# Nanobody design review: a Halorussus winged helix-turn-helix protein

The target was a winged helix-turn-helix domain-containing protein from Halorussus.

Target sequence: MTSETDSERTDDEGLACVSACSPSAKLVYKLLEYRGRRSQSELIADGGLSRDAVRSGVRSLEDCGVVVEYRDPGDARRKVYELTD

Starting nanobody, numbered sequentially along the chain: QVQLQESGGGLVQAGGSLRLSCAASGSISSFDAVGWYRQAPGKQRELVAVIVDGSTYHADSVKGRFTISRDNAKNTVYLQMDSLRPEDTAVYYCNARRWYRRGLNYWGQGTQVTVSS

Predicted complex (target, then binder):
Amino acid sequence: MTSETDSERTDDEGLACVSACSPSAKLVYKLLEYRGRRSQSELIADGGLSRDAVRSGVRSLEDCGVVVEYRDPGDARRKVYELTD
Amino acid sequence: QVQLQESGGGLVQAGGSLRLSCAASGSISSFDAVGWYRQAPGKQRELVAVIVDGSTYHADSVKGRFTISRDNAKNTVYLQMDSLRPEDTAVYYCNARRWYRRGLNYWGQGTQVTVSS
């Protein structure tokens, strides 16, 4: 028994968590939902968001268990975000 | 169940204006997000503008040219599109979403906007 999967929420629990987040975090969620994997700069442009709004938004979504962060396989300097599931 | 009906699309010359409307069968004030997306042939659907909890957001590609608004009394959301360009040619979709239980996410059928040079 090697992994804790409790950090991922069910669809309803994750979305309920998102519903309590800031407007910009909700927008980040929608952008990832329709565009898939996106970097910070792509989220800024797609939503007309500030850098700080994107940083705060992805942190909130990670806390909700609905977003994961990893390094872009093509550019290790570049962080990308994707919805779990 | 909520239904969304877009109107206001059509053919327009570059530099022109259109106003899109989206009428909802239920109260739009009960949704967490209402907005507009578009999809051009061969491209992924992209956000154009959205209202989330009273805050408005516009994609960088349309800032200064497009303005989203809503009228809760008329149960309608609008997209004012000015200084239209050929690259704005797409089917425009209205979307309304709640994040609460079940994640309700409703789409209209779309309205075609064609901008000729």

All structures and binding outcomes here are predictions from computed models, not measurements.

1. R102W, in the binder's CDR3, was expected to help, and the variant became the current lead. Arg102 had made a backbone hydrogen bond with target Asp12, whereas Trp102 had no persistent contact with the target. Nearby, binder Tyr100 came to rest against target Ser19. The benefit may have been indirect, through a change in how the loop sat, since no contact of the tryptophan itself explained it.

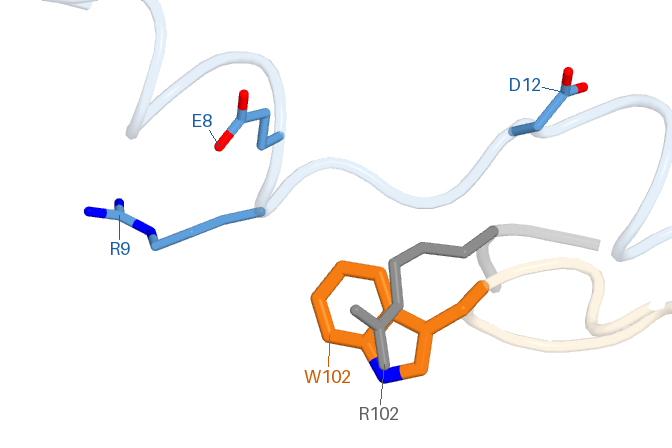
R102W beside target Glu8, Arg9 and Asp12, with the old side chain in gray, the new one in orange and target residues in blue. Only one of the repeated predictions is pictured each time, with dashes for its possible hydrogen bonds; the discussion ignores those that don't recur across predictions.

2. D32N, in CDR1, had a strongly negative predicted effect. Binder Asp32 had only grazed target Lys26, yet with asparagine there the nanobody could not be placed reliably on the target. Asparagine has nearly the shape of aspartate but no charge, which suggests that attraction to the lysine mattered even without close contact.

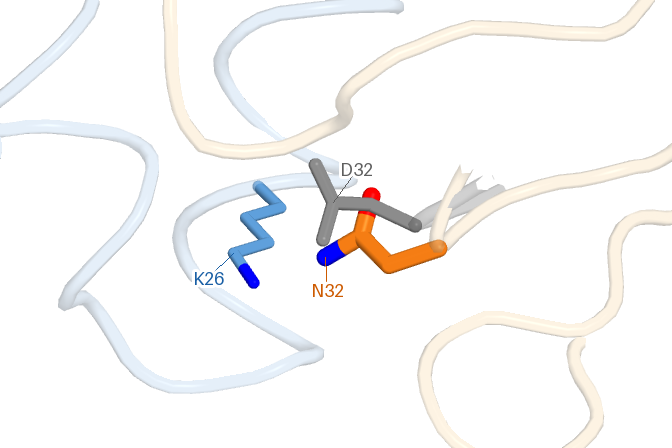
D32N near target Lys26, with the variant overlaid on the current lead's pose.

3. N95V, at the base of CDR3, was expected to hurt badly. Binder Asn95 had formed a hydrogen bond with Lys30 on a target helix, and the valine variant gave no dependable model of the complex. Valine is similar in size, but its side chain cannot accept a hydrogen bond, so it may have left the lysine's charged tip short of a partner.

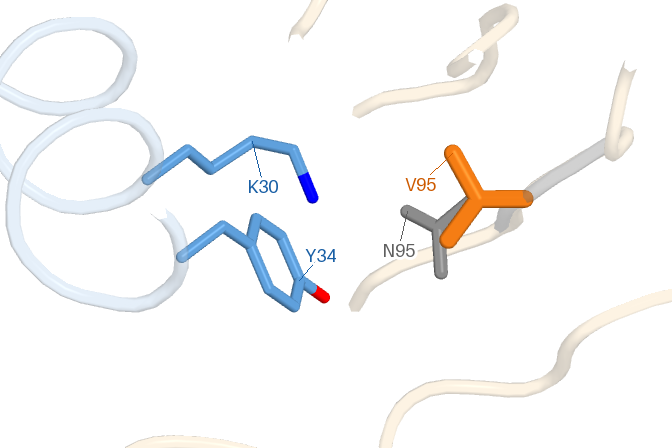
N95V superimposed on the current lead's pose, with target Lys30 and Tyr34.

4. For W99L, in CDR3, the predicted effect was large and negative. Binder Trp99 had lain against target Leu15, Val18, Ser19, Lys26, Tyr29 and Lys30, a broad patch of helical surface. With leucine, the binding arrangement became uncertain. Leucine is hydrophobic too, but it probably could not cover the area spanned by the flat indole ring.

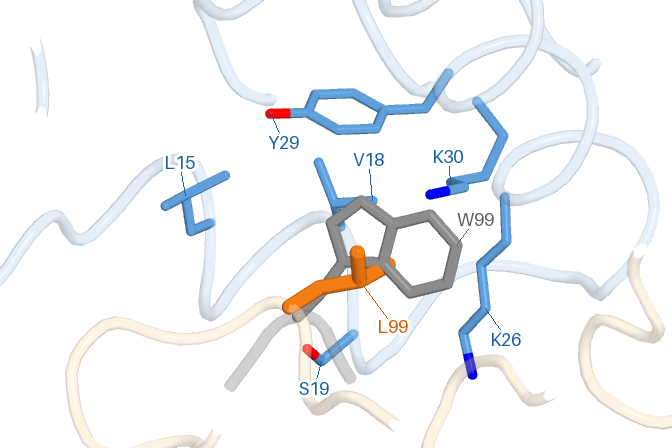
W99L among target Leu15, Val18, Ser19, Lys26, Tyr29 and Lys30.

5. D32E, in CDR1, had a positive predicted effect and joined R102W in the current lead. Where binder Asp32 had scarcely reached target Lys26, Glu32 formed a salt bridge with it, and it also packed against and hydrogen-bonded to target Ser19. Elsewhere, binder Asn105 gained a hydrogen bond to target Lys30, while binder Trp99 lost its contact with that lysine. Binder Asp60 lost its packing and backbone hydrogen bond with target Ala45. Read alongside D32N, the result suggests that this position needed a negative charge, and that glutamate's extra methylene carried the charge within reach of its partners.

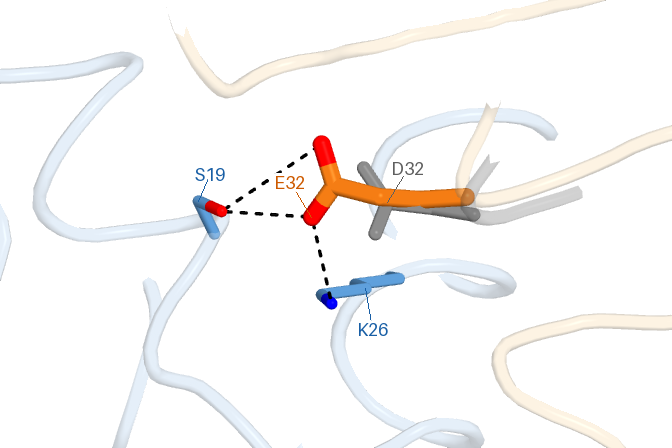
D32E with target Ser19 and Lys26.

6. W99I, in CDR3, was expected to hurt severely. In the current lead, binder Trp99 still covered target Leu15, Val18, Ser19, Lys26 and Tyr29, but the isoleucine variant had no well-defined placement. Leucine and isoleucine branch differently and fared alike, so the likely problem in both was the loss of a large aromatic surface.

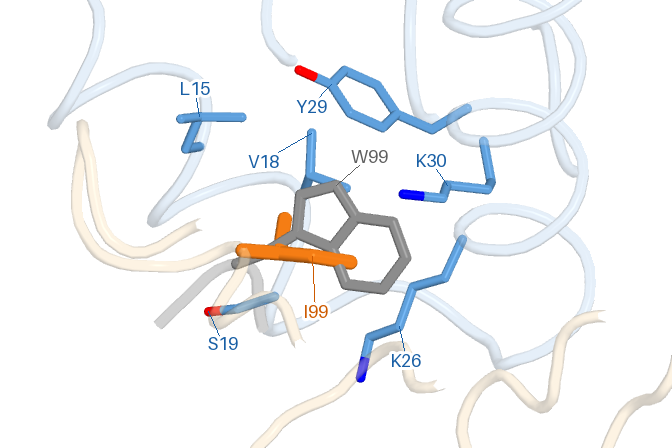
W99I with target Leu15, Val18, Ser19, Lys26, Tyr29 and Lys30 around it.

7. The predicted effect of G103V, also in CDR3, was negative. Binder Val103 packed against target Leu15, which glycine had only brushed, and binder Asp60 and Trp99 recovered their contacts with target Ala45 and Lys30, respectively. However, binder Glu32 stopped packing against target Ser19, and binder Asn105 lost its hydrogen bond to target Lys30. Valine allows fewer backbone shapes than glycine, so it may have shifted the loop at a cost greater than the new hydrophobic contact repaid.

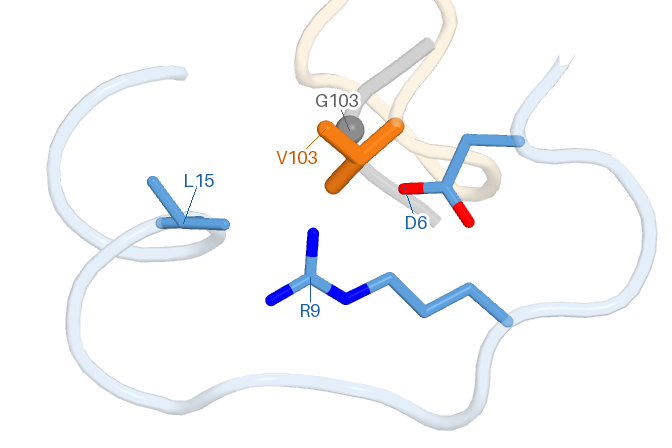
G103V alongside target Asp6, Arg9 and Leu15.

8. Y57H, in CDR2, was expected to hurt. Binder Tyr57 had nestled against target Pro23, Ser24, Leu27 and Leu49 and hydrogen-bonded to the Ser24 backbone. His57 kept the contact with target Leu27 but otherwise engaged target Gly48 and the backbone of Gly47, the latter through a hydrogen bond. In the binder framework, Tyr37 and Leu47 lost their packing against target Lys30 and Leu31, respectively, and Lys63 lost its hydrogen bond to the target Gly48 backbone. Although binder Trp99 regained contact with target Lys30, the smaller, more polar ring seemed to seat this face of the nanobody less well.

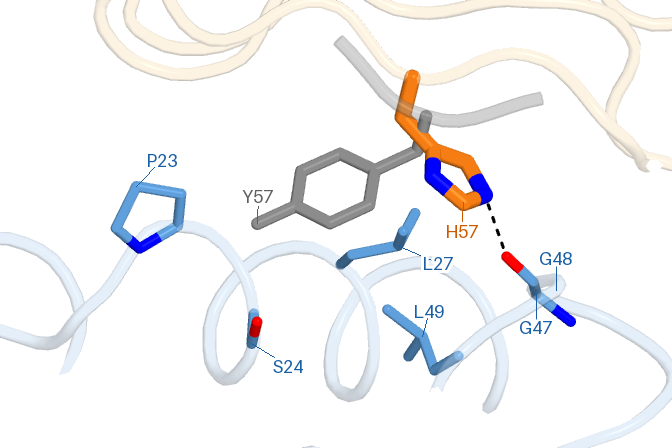
Y57H with target Pro23, Ser24, Leu27, Gly47, Gly48 and Leu49.

9. N105K, late in CDR3, had a strongly negative predicted effect. The hydrogen bond from binder Asn105 to target Lys30 gave way to a salt bridge from Lys105 to target Glu33. Other changes looked favorable: binder Trp107 packed against target Tyr34, binder Asp60 regained its backbone bond to target Ala45, and binder Arg97 no longer sat near the like charge of target Lys30. Against these, binder Glu32 lost its packing with target Ser19, and binder Leu47 lost a backbone hydrogen bond with target Tyr34. This mixed picture did not fully explain so large a drop, but it suggested that a new salt bridge could not replace what the asparagine had provided.

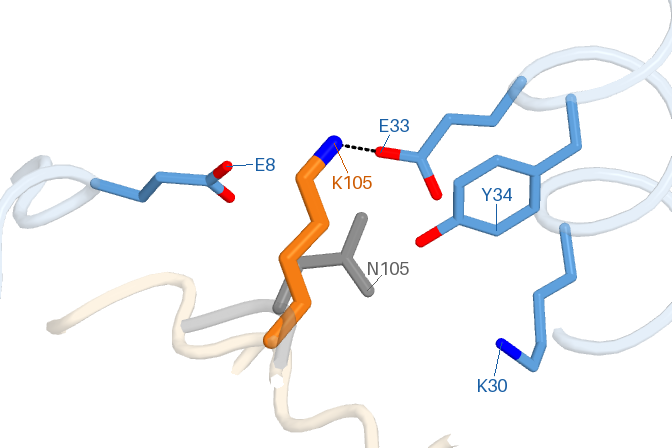
N105K near target Glu8, Lys30, Glu33 and Tyr34.

10. V52R, in CDR2, was expected to hurt a great deal. Binder Val52 had fitted against target Pro23 and Lys26, and no trustworthy complex emerged with arginine. The long side chain may have crowded a site suited to a compact residue. It would also have brought positive charge close to target Lys26, which was paired with binder Glu32 and Asp53.

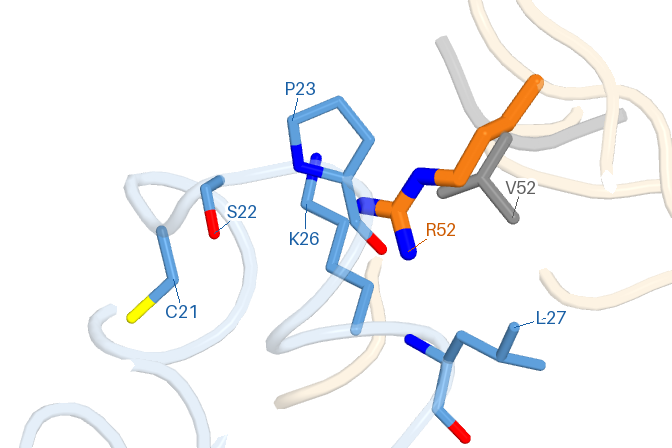
V52R overlaid on the current lead's pose, with target Cys21, Ser22, Pro23, Lys26 and Leu27.

11. With N105Y, in CDR3, the predicted effect was sharply negative. Binder Asn105 had hydrogen-bonded to target Lys30, whereas the tyrosine variant's position on the target was too uncertain to assign contacts. Tyrosine can form hydrogen bonds, but its hydroxyl sits at the far end of a rigid ring and probably could not stand in for the short amide.

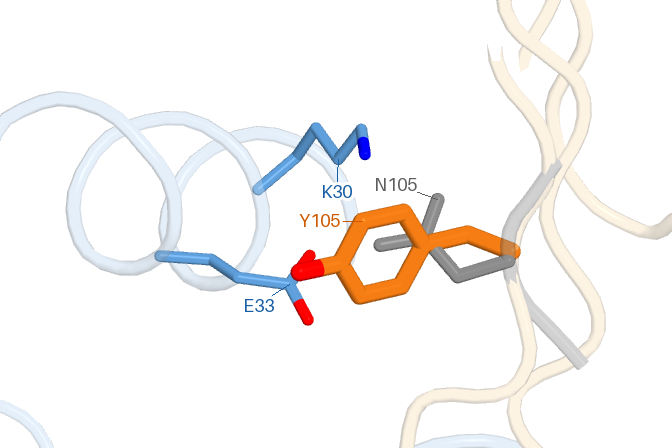
N105Y placed on the current lead's pose beside target Lys30 and Glu33.

12. N105G, at the same position, was expected to hurt greatly. It removed the side chain that had bonded to target Lys30, and the modelled nanobody found no convincing placement. Excess bulk could not explain this result, although added loop flexibility might have contributed. The simplest reading across lysine, tyrosine and glycine was that each had given up a well-placed hydrogen bond acceptor.

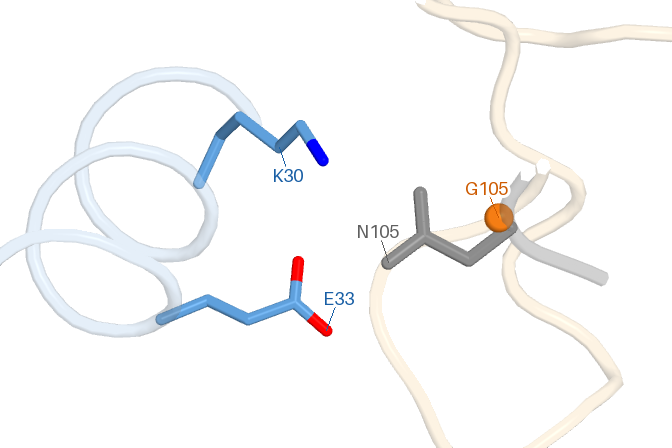
N105G superimposed on the current lead's pose, with target Lys30 and Glu33.

13. A59W, at the end of CDR2, had a large negative predicted effect. Binder Ala59 had lightly touched target Asp46 and Gly48, and Trp59, for all its size, only skimmed target Ala45. Binder Lys63 lost its hydrogen bond to the target Gly48 backbone. New hydrogen bonds appeared between binder Arg45 and target Arg35, involving the backbone, and between binder Asn105 and target Glu33. The indole apparently found no pocket and may have nudged the nanobody into a poorer fit.

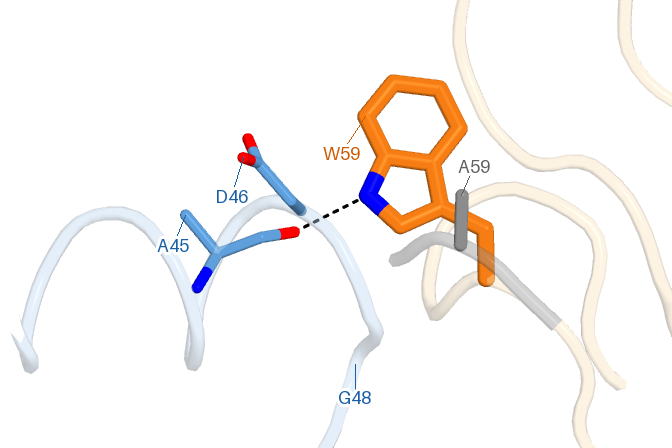
A59W next to target Ala45, Asp46 and Gly48.

14. Y57L, in CDR2, was expected to hurt substantially. Binder Tyr57 had combined packing against target Pro23, Ser24, Leu27 and Leu49 with a hydrogen bond to the Ser24 backbone. With leucine, the complex could not be modelled with confidence. Histidine had cost less at this position, consistent with a site that favored a flat ring able to hydrogen-bond over a purely aliphatic side chain.

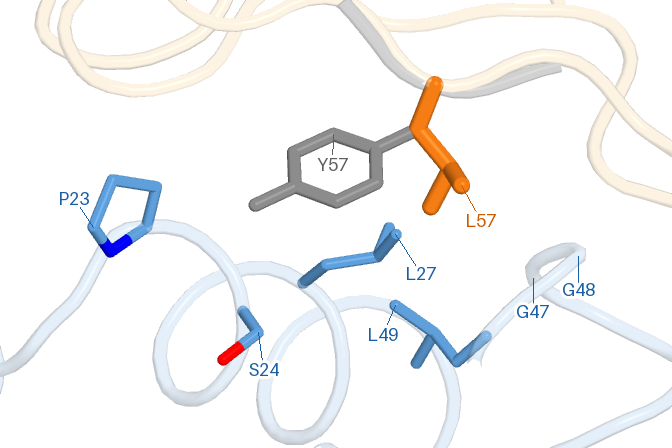
Y57L overlaid on the current lead's pose among target Pro23, Ser24, Leu27, Gly47, Gly48 and Leu49.

15. The predicted effect of N95W, at the base of CDR3, was heavily negative. The edit removed the binder amide that had hydrogen-bonded to target Lys30, and it left the binding geometry unresolved. Tryptophan may also have been too bulky, but the much smaller valine had fared similarly, which pointed to the missing polar partner as the shared cause.

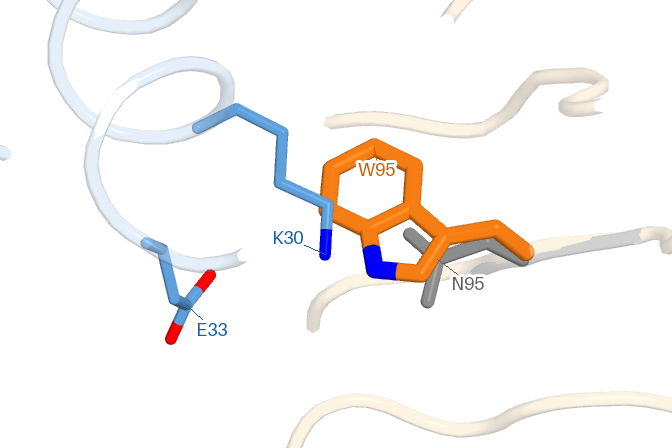
N95W set onto the current lead's pose near target Lys30 and Glu33.

16. R101D, in CDR3, was predicted to be about neutral and was not carried forward. Binder Arg101 had made no lasting contact with the target, and Asp101 came only marginally within reach of target Asp12. That a full charge reversal changed so little suggested that this side chain lay outside the working interface.

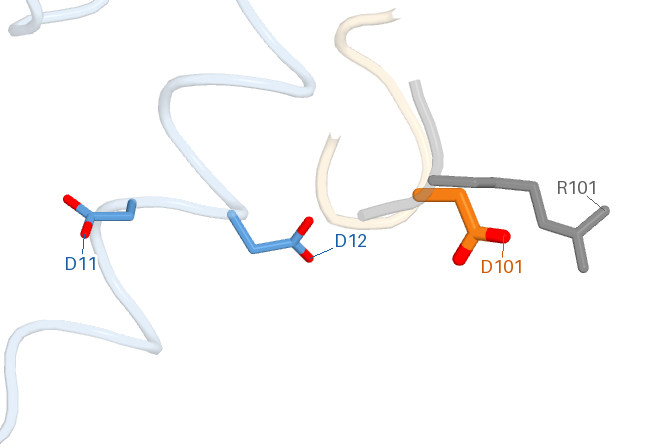
R101D with target Asp11 and Asp12.

The best design overall was variant 5, which carried D32E and R102W. It was predicted to bind better than the starting nanobody, and its interface was modelled with confidence.

Final sequence: QVQLQESGGGLVQAGGSLRLSCAASGSISSFEAVGWYRQAPGKQRELVAVIVDGSTYHADSVKGRFTISRDNAKNTVYLQMDSLRPEDTAVYYCNARRWYRWGLNYWGQGTQVTVSS

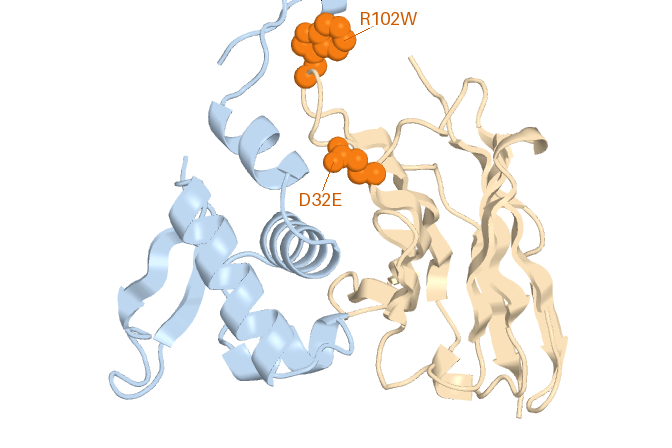
The whole final complex, with the target in pale blue, the binder in pale orange and the side chains changed by D32E and R102W as orange spheres.

The predictions favored a binder that supplied well-placed partners for target Lys26 and Lys30. Target Lys26 formed salt bridges with binder Glu32 and Asp53, and at position 32 glutamate was preferred to aspartate, with neutral asparagine far behind. Target Lys30 was met by the short amides of binder Asn95 and Asn105, where every replacement tried was expected to hurt greatly. Around these polar contacts, the models favored aromatic side chains: tryptophan at binder position 99 for the broad helical patch including target Leu15, Val18 and Tyr29, and tyrosine at position 57 for target Pro23, Leu27, Leu49 and the Ser24 backbone.

Small residues were preferred at binder positions 52, 59 and 103, where valine, alanine and glycine each did better than the one larger replacement tried. Binder Trp102 was favored without a clear structural reason, and position 101 tolerated a charge reversal. The modelled interface also included binder Tyr37, Leu47 and Val50 along the target helix from Leu27 to Tyr34, and a salt bridge from binder Arg97 to target Glu33, though no edit tested these. The predictions argued against shrinking the binder's aromatics at 57 and 99, replacing its asparagines at 95 and 105, adding bulk at its small positions, and removing negative charge or adding positive charge near target Lys26.